# Editing an antibody against a HARE-type HTH domain

The target is an HTH HARE-type domain-containing protein from Actinomycetes: MSAPDLNPNPDPNAAAAWMAARIEERGWLPQDLAVQHIAKHFGKDLTYTNESGNPAISRKVLAAFRQLTEGTVIWERGAKEWRRRPRDPAARQSD

The starting antibody Fv, numbered sequentially along each chain: VH: QVQLQESGPGLVKPSETLSLTCSVSGASISEYHWIWIRQPAGKGLEWIGRFTERDFVNYNPSLRSRVTMSVDTSKNQFSLKLTSVTAADTAVYYCARGLGEGIFIDGFAYWGQGTLVTVSS VL: DIQMTQSPATLSASVGDRVSITCRASQSIYDELAWYQQKPGKAPKLLIYKASTLQSGVPSRFSGSGSGSEFTLTISSLQPDDFAIYYCQQNKRTPITFGQGTKVEIK

A model of the two together, with the target as the first chain:
Amino acid sequence: MSAPDLNPNPDPNAAAAWMAARIEERGWLPQDLAVQHIAKHFGKDLTYTNESGNPAISRKVLAAFRQLTEGTVIWERGAKEWRRRPRDPAARQSD
Amino acid sequence: QVQLQESGPGLVKPSETLSLTCSVSGASISEYHWIWIRQPAGKGLEWIGRFTERDFVNYNPSLRSRVTMSVDTSKNQFSLKLTSVTAADTAVYYCARGLGEGIFIDGFAYWGQGTLVTVSS
Amino acid sequence: DIQMTQSPATLSASVGDRVSITCRASQSIYDELAWYQQKPGKAPKLLIYKASTLQSGVPSRFSGSGSGSEFTLTISSLQPDDFAIYYCQQNKRTPITFGQGTKVEIK
Repeated sequence: MSAPDLNPNPDPNAAAAWMAARIEERGWLPQDLAVQHIAKHFGKDLTYTNESGNPAISRKVLAAFRQLTEGTVIWERGAKEWRRRPRDPAARQSD
Repeated sequence: QVQLQESGPGLVKPSETLSLTCSVSGASISEYHWIWIRQPAGKGLEWIGRFTERDFVNYNPSLRSRVTMSVDTSKNQFSLKLTSVTAADTAVYYCARGLGEGIFIDGFAYWGQGTLVTVSS
Repeated sequence: DIQMTQSPATLSASVGDRVSITCRASQSIYDELAWYQQKPGKAPKLLIYKASTLQSGVPSRFSGSGSGSEFTLTISSLQPDDFAIYYCQQNKRTPITFGQGTKVEIK
């Protein structure tokens, strides 16, 4: 059983900063764990249920995240995770 | 020094609820990752679930409909309930603490000694 | 789910031998892999985490290597205390999954 959302003033920039810090710390961030953390600790209003019935991170948070990490993070669509962009241009081609 | 100890009934009847408790010393249960794992005799290890200090709970999907984990911070304990048990649930049950921080899981560095739970009439 | 496949299932070796156990993940897990040793009647013991980091108190004859989807645990000179079952474990994604185990036994 999940606790109610107790944050009446959600901050998309704070959630985005948290996401960016995870990638700086570990080099990657899985979407499913990120959305759970954001809903629990930053507020449910920063997430929504998508058309497939799955939790998703709000567009406001994702826009702030893309701005914070511009050019340094790539989305891995198959694994549904973000990761630090490789330094070697020939190592991997994705986005 | 971190120590974990499982406790609970060693024998459970089919269709009943298996209930175990892990007592923790040397670390606060409100921190770190706390895990249940089981191992049927002569077989491999199966992760049951984990929780973090921030009440993140993830269960193995194969058990999710029957499993509940809970915490008692005043006693520094966490618990496992597995409902509607069958002979297939007979195993040694371990509690453990992971090395991970935040949302990230890492290796399980601290284990209890394990407790055998037998499901039998 | 990420499936972990170990090989060989059983490894017969003598004291002093260099032995290697491999673990393959069904998809990339970067370096999110741990190795455990388990002796009969005992809980598993963590040997290696993050693919290659030796856990405190583990003898230096144990080493781990690999990244992505293939990993190796190596024991450089097998000791009597090393006859056990070894498991790999991925911790990139839930459900957390283990390999089926490799038994290292006396030849």

All structures and binding effects described here are computed predictions, not laboratory measurements.

## 1. Heavy-chain V57I and D106M

Problem: What happens when heavy-chain V57I in CDR-H2 is paired with D106M in CDR-H3?

Solution: The predicted effect is strongly negative, and the starting design remains the current lead. Heavy-chain V57 has no steady target contact, but D106 forms a salt bridge with target R26, which methionine cannot do. That loss is a plausible cause, though the edits are not separated and the mutant has no reliable pose.

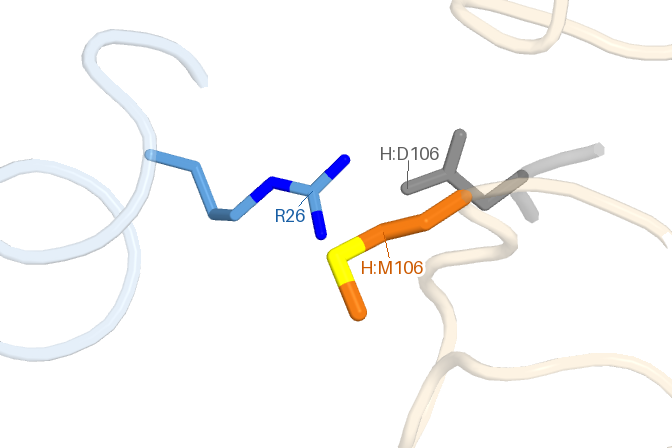
Heavy-chain D106M beside target R26, with the old side chain gray, the new one orange and target residues blue. Throughout, dashed lines are the polar contacts of just the one model drawn; a bond that most other predictions lack is treated as absent in the text.

## 2. Heavy-chain R54D and light-chain T94A

Problem: How does heavy-chain R54D in CDR-H2 fare alongside light-chain T94A in CDR-L3?

Solution: The predicted effect is positive, and this mutant becomes the current lead. Heavy-chain R54 only grazes target K40 and H41, whereas D54 hydrogen-bonds to target H37 and H41 and rests against H37. Neighboring heavy-chain D55 gains a salt bridge with target K40.

An acid probably suits this lysine and histidine patch better than arginine. Light-chain position 94 has no steady contact before or after, but its contribution cannot be excluded.

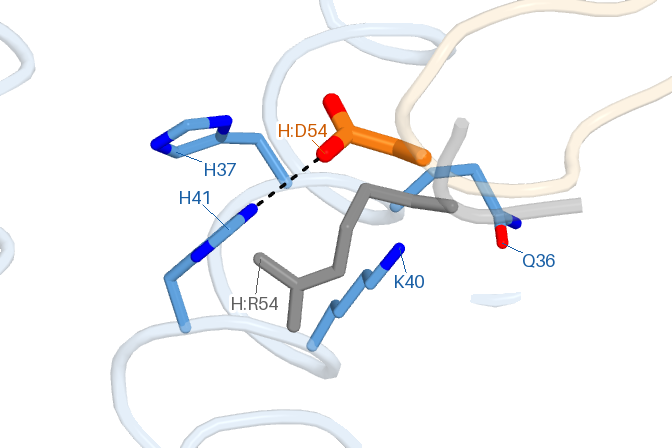
Heavy-chain R54D near target Q36, H37, K40 and H41, with the old binder laid onto the new pose.

## 3. Heavy-chain R50G and E53D

Problem: What comes of shortening two CDR-H2 side chains with heavy-chain R50G and E53D?

Solution: Together they have a negative predicted effect. Glycine gives up the faint touch of heavy-chain R50 on target L33, while position 53 keeps its backbone hydrogen bond with target K40. Heavy-chain D54 loses hold of target H37, and heavy-chain F56 leaves target L33. The loop may have shifted, at a cost that a salt bridge gained between light-chain R93 and target D32 does not cover.

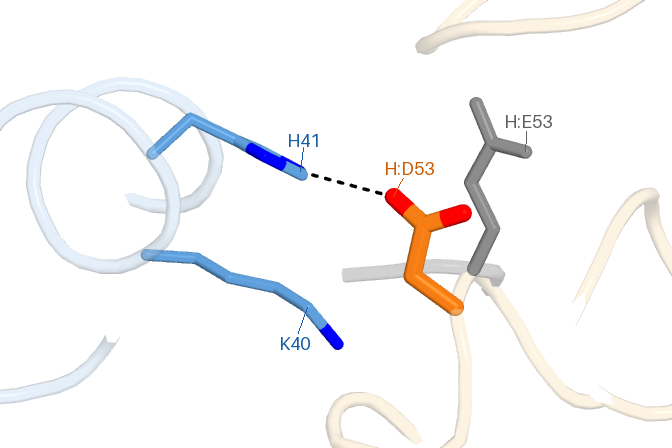
Heavy-chain E53D near target K40 and H41.

## 4. Light-chain Y30F

Problem: What does removing a CDR-L1 hydroxyl with light-chain Y30F do?

Solution: The predicted effect is sharply negative. Light-chain Y30 lies against target W28, E81 and R83 and hydrogen-bonds to E81. Phenylalanine keeps the ring but cannot make that side-chain bond, and no dependable pose emerges. The hydroxyl therefore appears important.

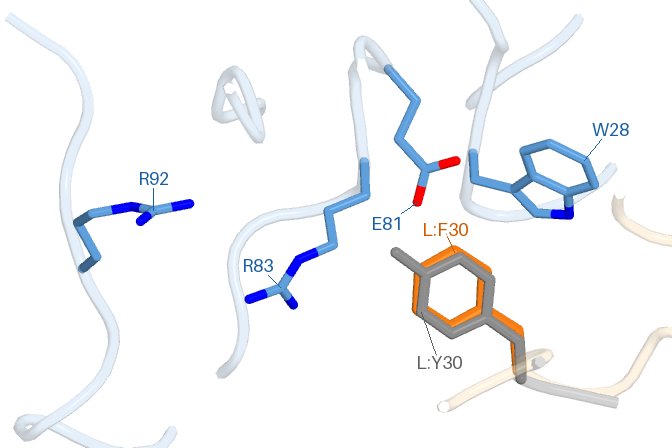
Light-chain Y30F with target W28, E81, R83 and R92.

## 5. Heavy-chain E101R

Problem: How does the design respond to heavy-chain E101R, a charge reversal in CDR-H3?

Solution: The predicted effect is positive, so the edit joins the current lead. Neither side chain touches the target steadily, leaving the gain unexplained by contacts. Heavy-chain E101 does sit near target E25 in the starting design, so relief of longer-range repulsion is one possibility.

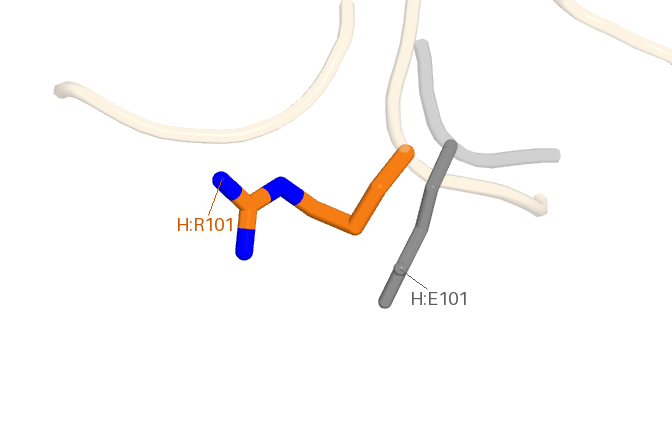
Heavy-chain E101R, with no target residue close enough to be drawn.

## 6. Heavy-chain I103L

Problem: Does moving a side-chain branch with heavy-chain I103L in CDR-H3 matter?

Solution: It does, and the predicted effect is negative. Isoleucine nestles against target W18, L33 and H37, all in helices. Leucine keeps W18 and L33 but loses H37. As the two side chains are equally large and similarly hydrophobic, shape seems to make the difference.

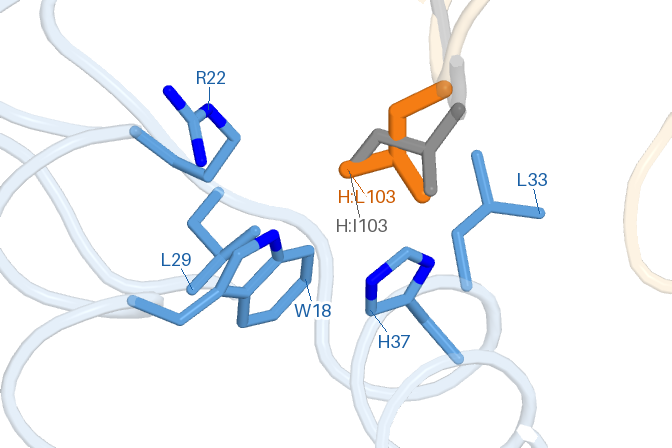
Heavy-chain I103L among target W18, R22, L29, L33 and H37.

## 7. Heavy-chain D106Q

Problem: What follows when heavy-chain D106Q replaces an acid with an amide?

Solution: A large negative effect is predicted, with no trustworthy pose. Glutamine can hydrogen-bond, but it is longer than aspartate and lacks the charge for a salt bridge with target R26. This single edit suggests that polarity alone is not enough here.

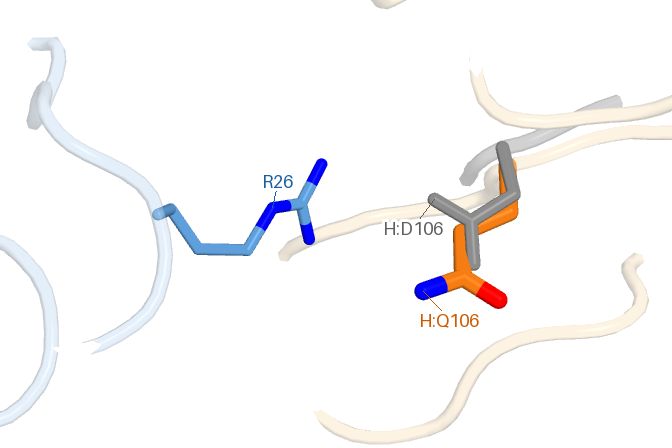
Heavy-chain D106Q beside target R26.

## 8. Heavy-chain F56Y and light-chain E32D

Problem: How do two conservative edits, heavy-chain F56Y and light-chain E32D, work together?

Solution: Their predicted effect is strongly negative. Heavy-chain Y56 keeps phenylalanine's contacts with target L33 and Q36, and adds packing and a hydrogen bond with target D32. Light-chain D32 retains the salt bridge to target R26 and the hydrogen bond to target W28, but no longer packs against W28.

Light-chain Y30 also loses its packing with target E81, while light-chain R93 settles against target A79. Looser packing around CDR-L1 may be the cost, but neither edit can be blamed alone.

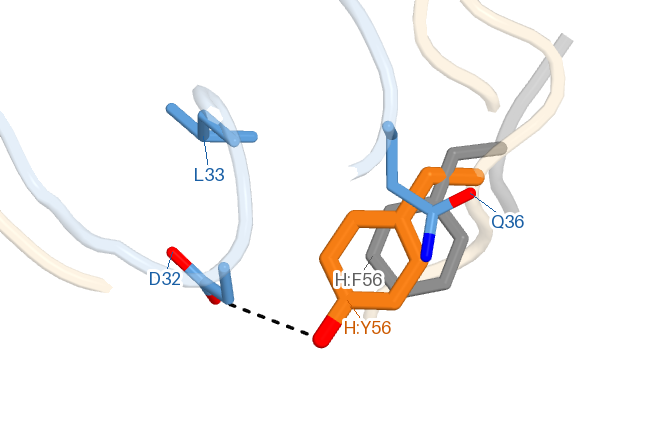
Heavy-chain F56Y near target D32, L33 and Q36.

## 9. Heavy-chain I103T

Problem: What does heavy-chain I103T do at the helical patch?

Solution: The predicted effect is heavily negative. Threonine keeps target L33 but loses both W18 and H37. It branches at the same carbon as isoleucine, yet is smaller and more polar. It fares worse than leucine, suggesting that this site needs hydrophobic bulk as well as shape.

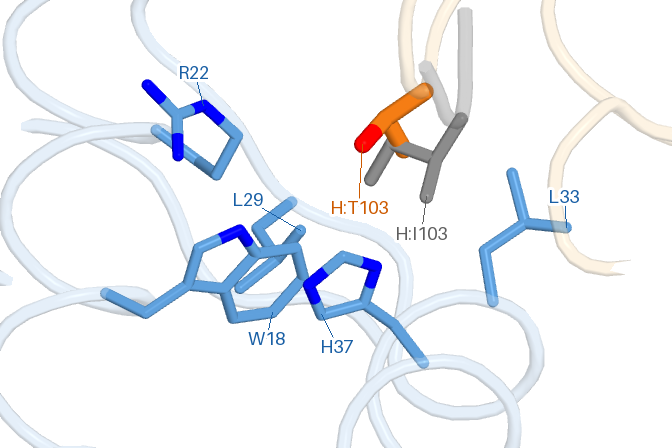
Heavy-chain I103T among target W18, R22, L29, L33 and H37.

## 10. Heavy-chain F104G

Problem: What happens when heavy-chain F104G removes a CDR-H3 ring?

Solution: The prediction shows a large negative effect and no convincing pose. In the current lead, heavy-chain F104 presses against target R26, W28 and P30. Glycine offers no side chain to cover that surface and may also make the loop more flexible.

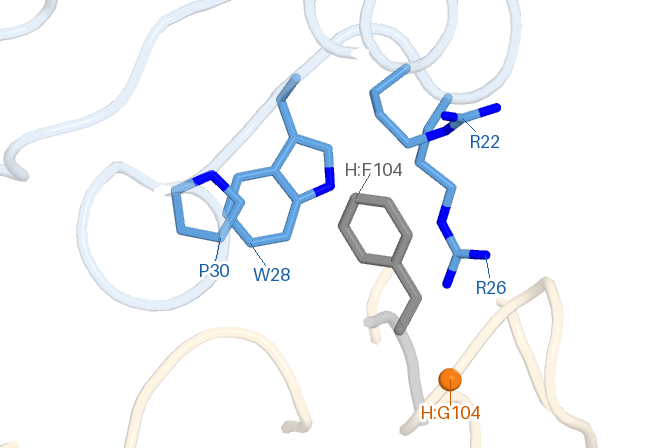
Heavy-chain F104G near target R22, R26, W28 and P30, with the mutant laid onto the earlier pose.

## 11. Light-chain R93Y

Problem: How does an aromatic side chain fare in CDR-L3, through light-chain R93Y?

Solution: The predicted effect is negative. Arginine only brushes target A79 in the current lead, while tyrosine lies against target A79 and E81 and hydrogen-bonds to E81. However, light-chain Y30 loses its own bond and packing with E81, suggesting that the tyrosines compete.

On the heavy chain, F104 loses target P30, while F56 picks up target D32 and I103 picks up target R22. These new contacts apparently do not make up for the displaced ones.

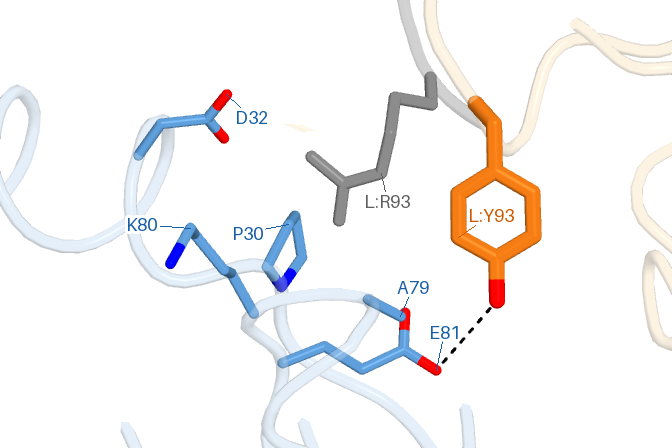
Light-chain R93Y with target P30, D32, A79, K80 and E81.

## 12. Heavy-chain F104Y

Problem: What does adding a hydroxyl with heavy-chain F104Y change?

Solution: The predicted effect is roughly neutral, and the current lead keeps phenylalanine. Tyrosine stays against target R26 and W28, trades P30 for R22, and hydrogen-bonds to the W28 backbone. The ring seems to do most of the work, with the new bond perhaps only repaying the cost of taking a hydroxyl out of water.

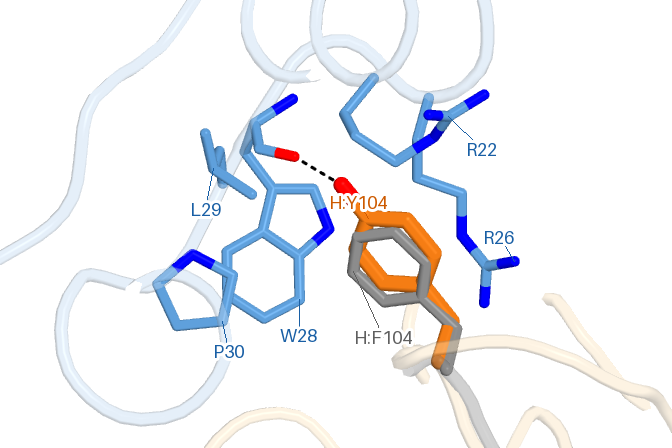
Heavy-chain F104Y with target R22, R26, W28, L29 and P30.

## 13. Light-chain K92D

Problem: What results from reversing a CDR-L3 charge with light-chain K92D?

Solution: The predicted effect is steeply negative, and the pose becomes uncertain. Lysine lays its long side chain against target W28 and forms a salt bridge with target E81. Aspartate is probably too short for the first role and would repel E81.

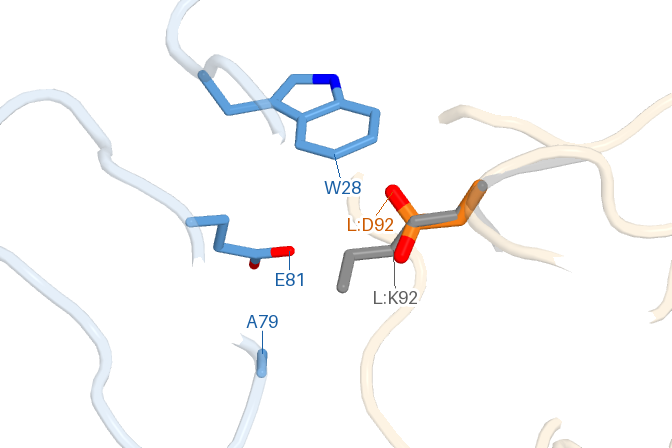
Light-chain K92D near target W28, A79 and E81, with the mutant laid onto the earlier pose.

## 14. Light-chain Y30D

Problem: How does a small acid behave in CDR-L1, with light-chain Y30D?

Solution: It has a strongly negative predicted effect and yields no reliable pose. Aspartate could in principle attract target R83, but it removes the ring that covers target W28 and puts a like charge near target E81. Taken with Y30F, this suggests that tyrosine's ring and hydroxyl work as a unit.

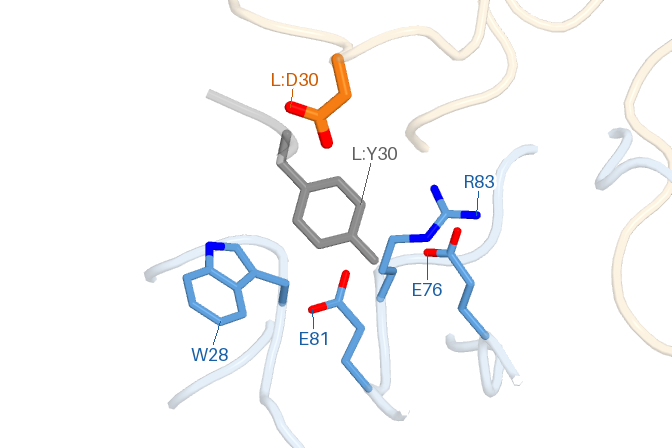
Light-chain Y30D with target W28, E76, E81 and R83.

## 15. Heavy-chain F104L and light-chain Y30F

Problem: What is the outcome of combining heavy-chain F104L with light-chain Y30F?

Solution: The predicted effect is markedly negative, without a dependable pose. Leucine removes the flat ring facing target R26, W28 and P30, while phenylalanine removes the hydroxyl that bonds to target E81. Since Y30F is very damaging by itself, this mutant says little about leucine at heavy-chain position 104.

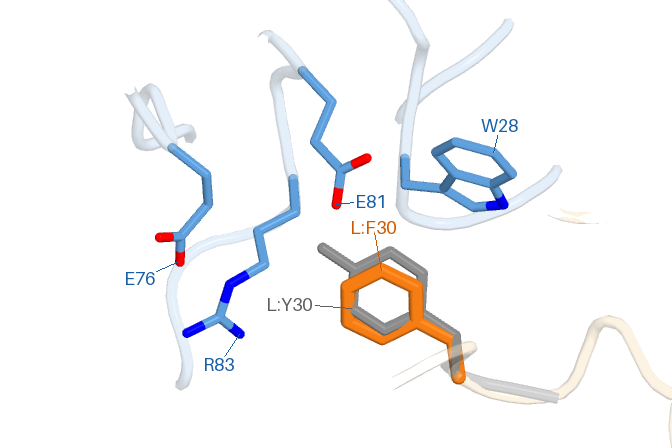
Light-chain Y30F near target W28, E76, E81 and R83, with the mutant laid onto the earlier pose.

## 16. Heavy-chain D54R and light-chain K92D

Problem: What if heavy-chain D54R restores the original arginine alongside light-chain K92D?

Solution: The predicted effect is strongly negative, and the antibody adopts a different pose. Heavy-chain position 54 leaves target H37 and H41 to lie against target W28, pairing with E81 but sitting near the like-charged R83. Light-chain position 92 leaves target W28 and E81 for a salt bridge with R22 and a backbone hydrogen bond with R26. Both reversed charges find partners, but this arrangement seems a poor substitute.

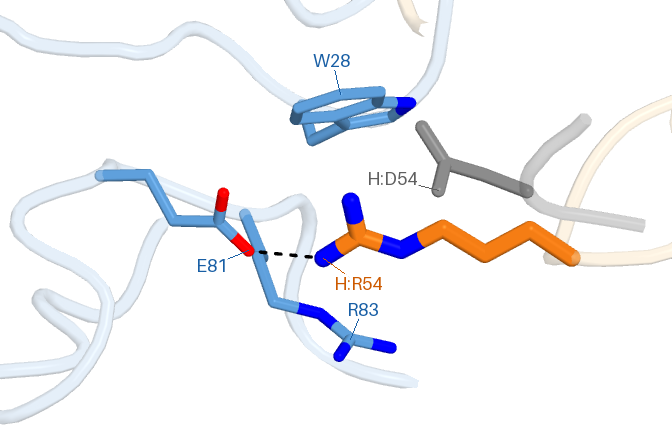
Heavy-chain D54R near target W28, E81 and R83, with the old binder laid onto the new pose.

## 17. Heavy-chain F56D and D106Q

Problem: How does heavy-chain F56D combine with D106Q?

Solution: A large negative effect is predicted, and no credible pose is found. Aspartate replaces the ring resting on target L33 and Q36, and glutamine cannot form the salt bridge to target R26. An acid probably suits a leucine surface poorly, but D106Q alone could account for the result.

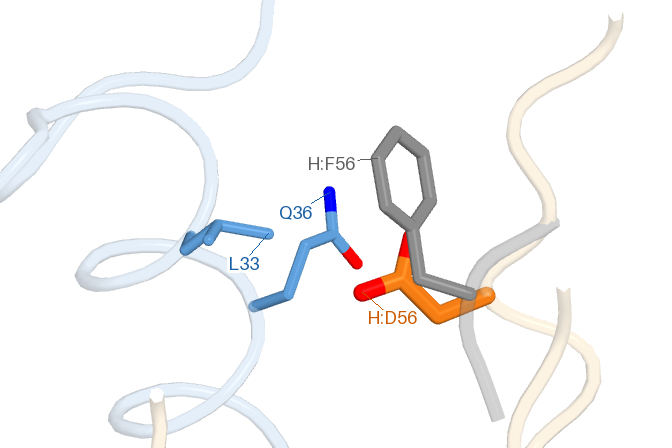
Heavy-chain F56D near target L33 and Q36, with the mutant laid onto the earlier pose.

## 18. Heavy-chain F104P and D106S

Problem: What do heavy-chain F104P and D106S do together in CDR-H3?

Solution: The predicted effect is severely negative, leaving the pose unresolved. Proline removes the aromatic surface facing target R26, W28 and P30 and constrains the backbone, while serine lacks the charge to pair with R26. Either edit could be responsible.

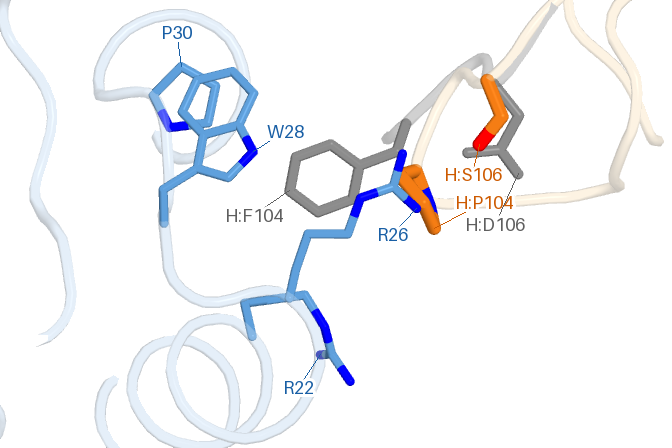
Heavy-chain F104P and D106S near target R22, R26, W28 and P30, with the mutant laid onto the earlier pose.

## What this target wants

The best design is mutant 5, carrying heavy-chain R54D and E101R and light-chain T94A. Its predicted effect relative to the start is strongly positive, with moderate confidence in the modelled interface.

Its sequence is: VH: QVQLQESGPGLVKPSETLSLTCSVSGASISEYHWIWIRQPAGKGLEWIGRFTEDDFVNYNPSLRSRVTMSVDTSKNQFSLKLTSVTAADTAVYYCARGLGRGIFIDGFAYWGQGTLVTVSS VL: DIQMTQSPATLSASVGDRVSITCRASQSIYDELAWYQQKPGKAPKLLIYKASTLQSGVPSRFSGSGSGSEFTLTISSLQPDDFAIYYCQQNKRAPITFGQGTKVEIK

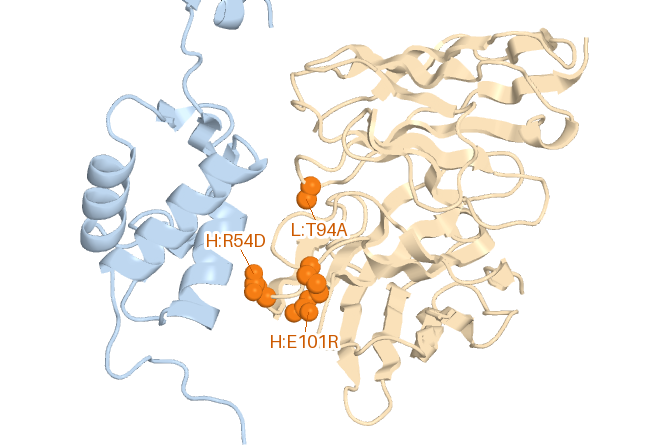
The final complex, with the target pale blue, the binder pale orange and side chains that differ from the start as orange spheres.

Around target R26 and W28, the predictions favor aromatic packing supported by acids: phenylalanine or tyrosine at heavy-chain 104, aspartate at heavy-chain 106 and glutamate at light-chain 32. Toward target E81, they favor tyrosine at light-chain 30 and lysine at light-chain 92, both of which also rest on W28.

On the helical side, they favor isoleucine at heavy-chain 103 against target W18, L33 and H37, with heavy-chain F56 covering L33 and Q36. Acidic heavy-chain D54 and D55 suit the target's H37, K40 and H41 patch, and arginine is preferred to glutamate at heavy-chain 101 despite making no steady contact. The preferences at heavy-chain 54 and 56 and light-chain 32 rest on paired edits and are less certain.

The predictions argue against neutralizing the acid at heavy-chain 106, shrinking the hydrophobic side chains of CDR-H3, placing acids next to target E81, or adding contacts that displace light-chain Y30.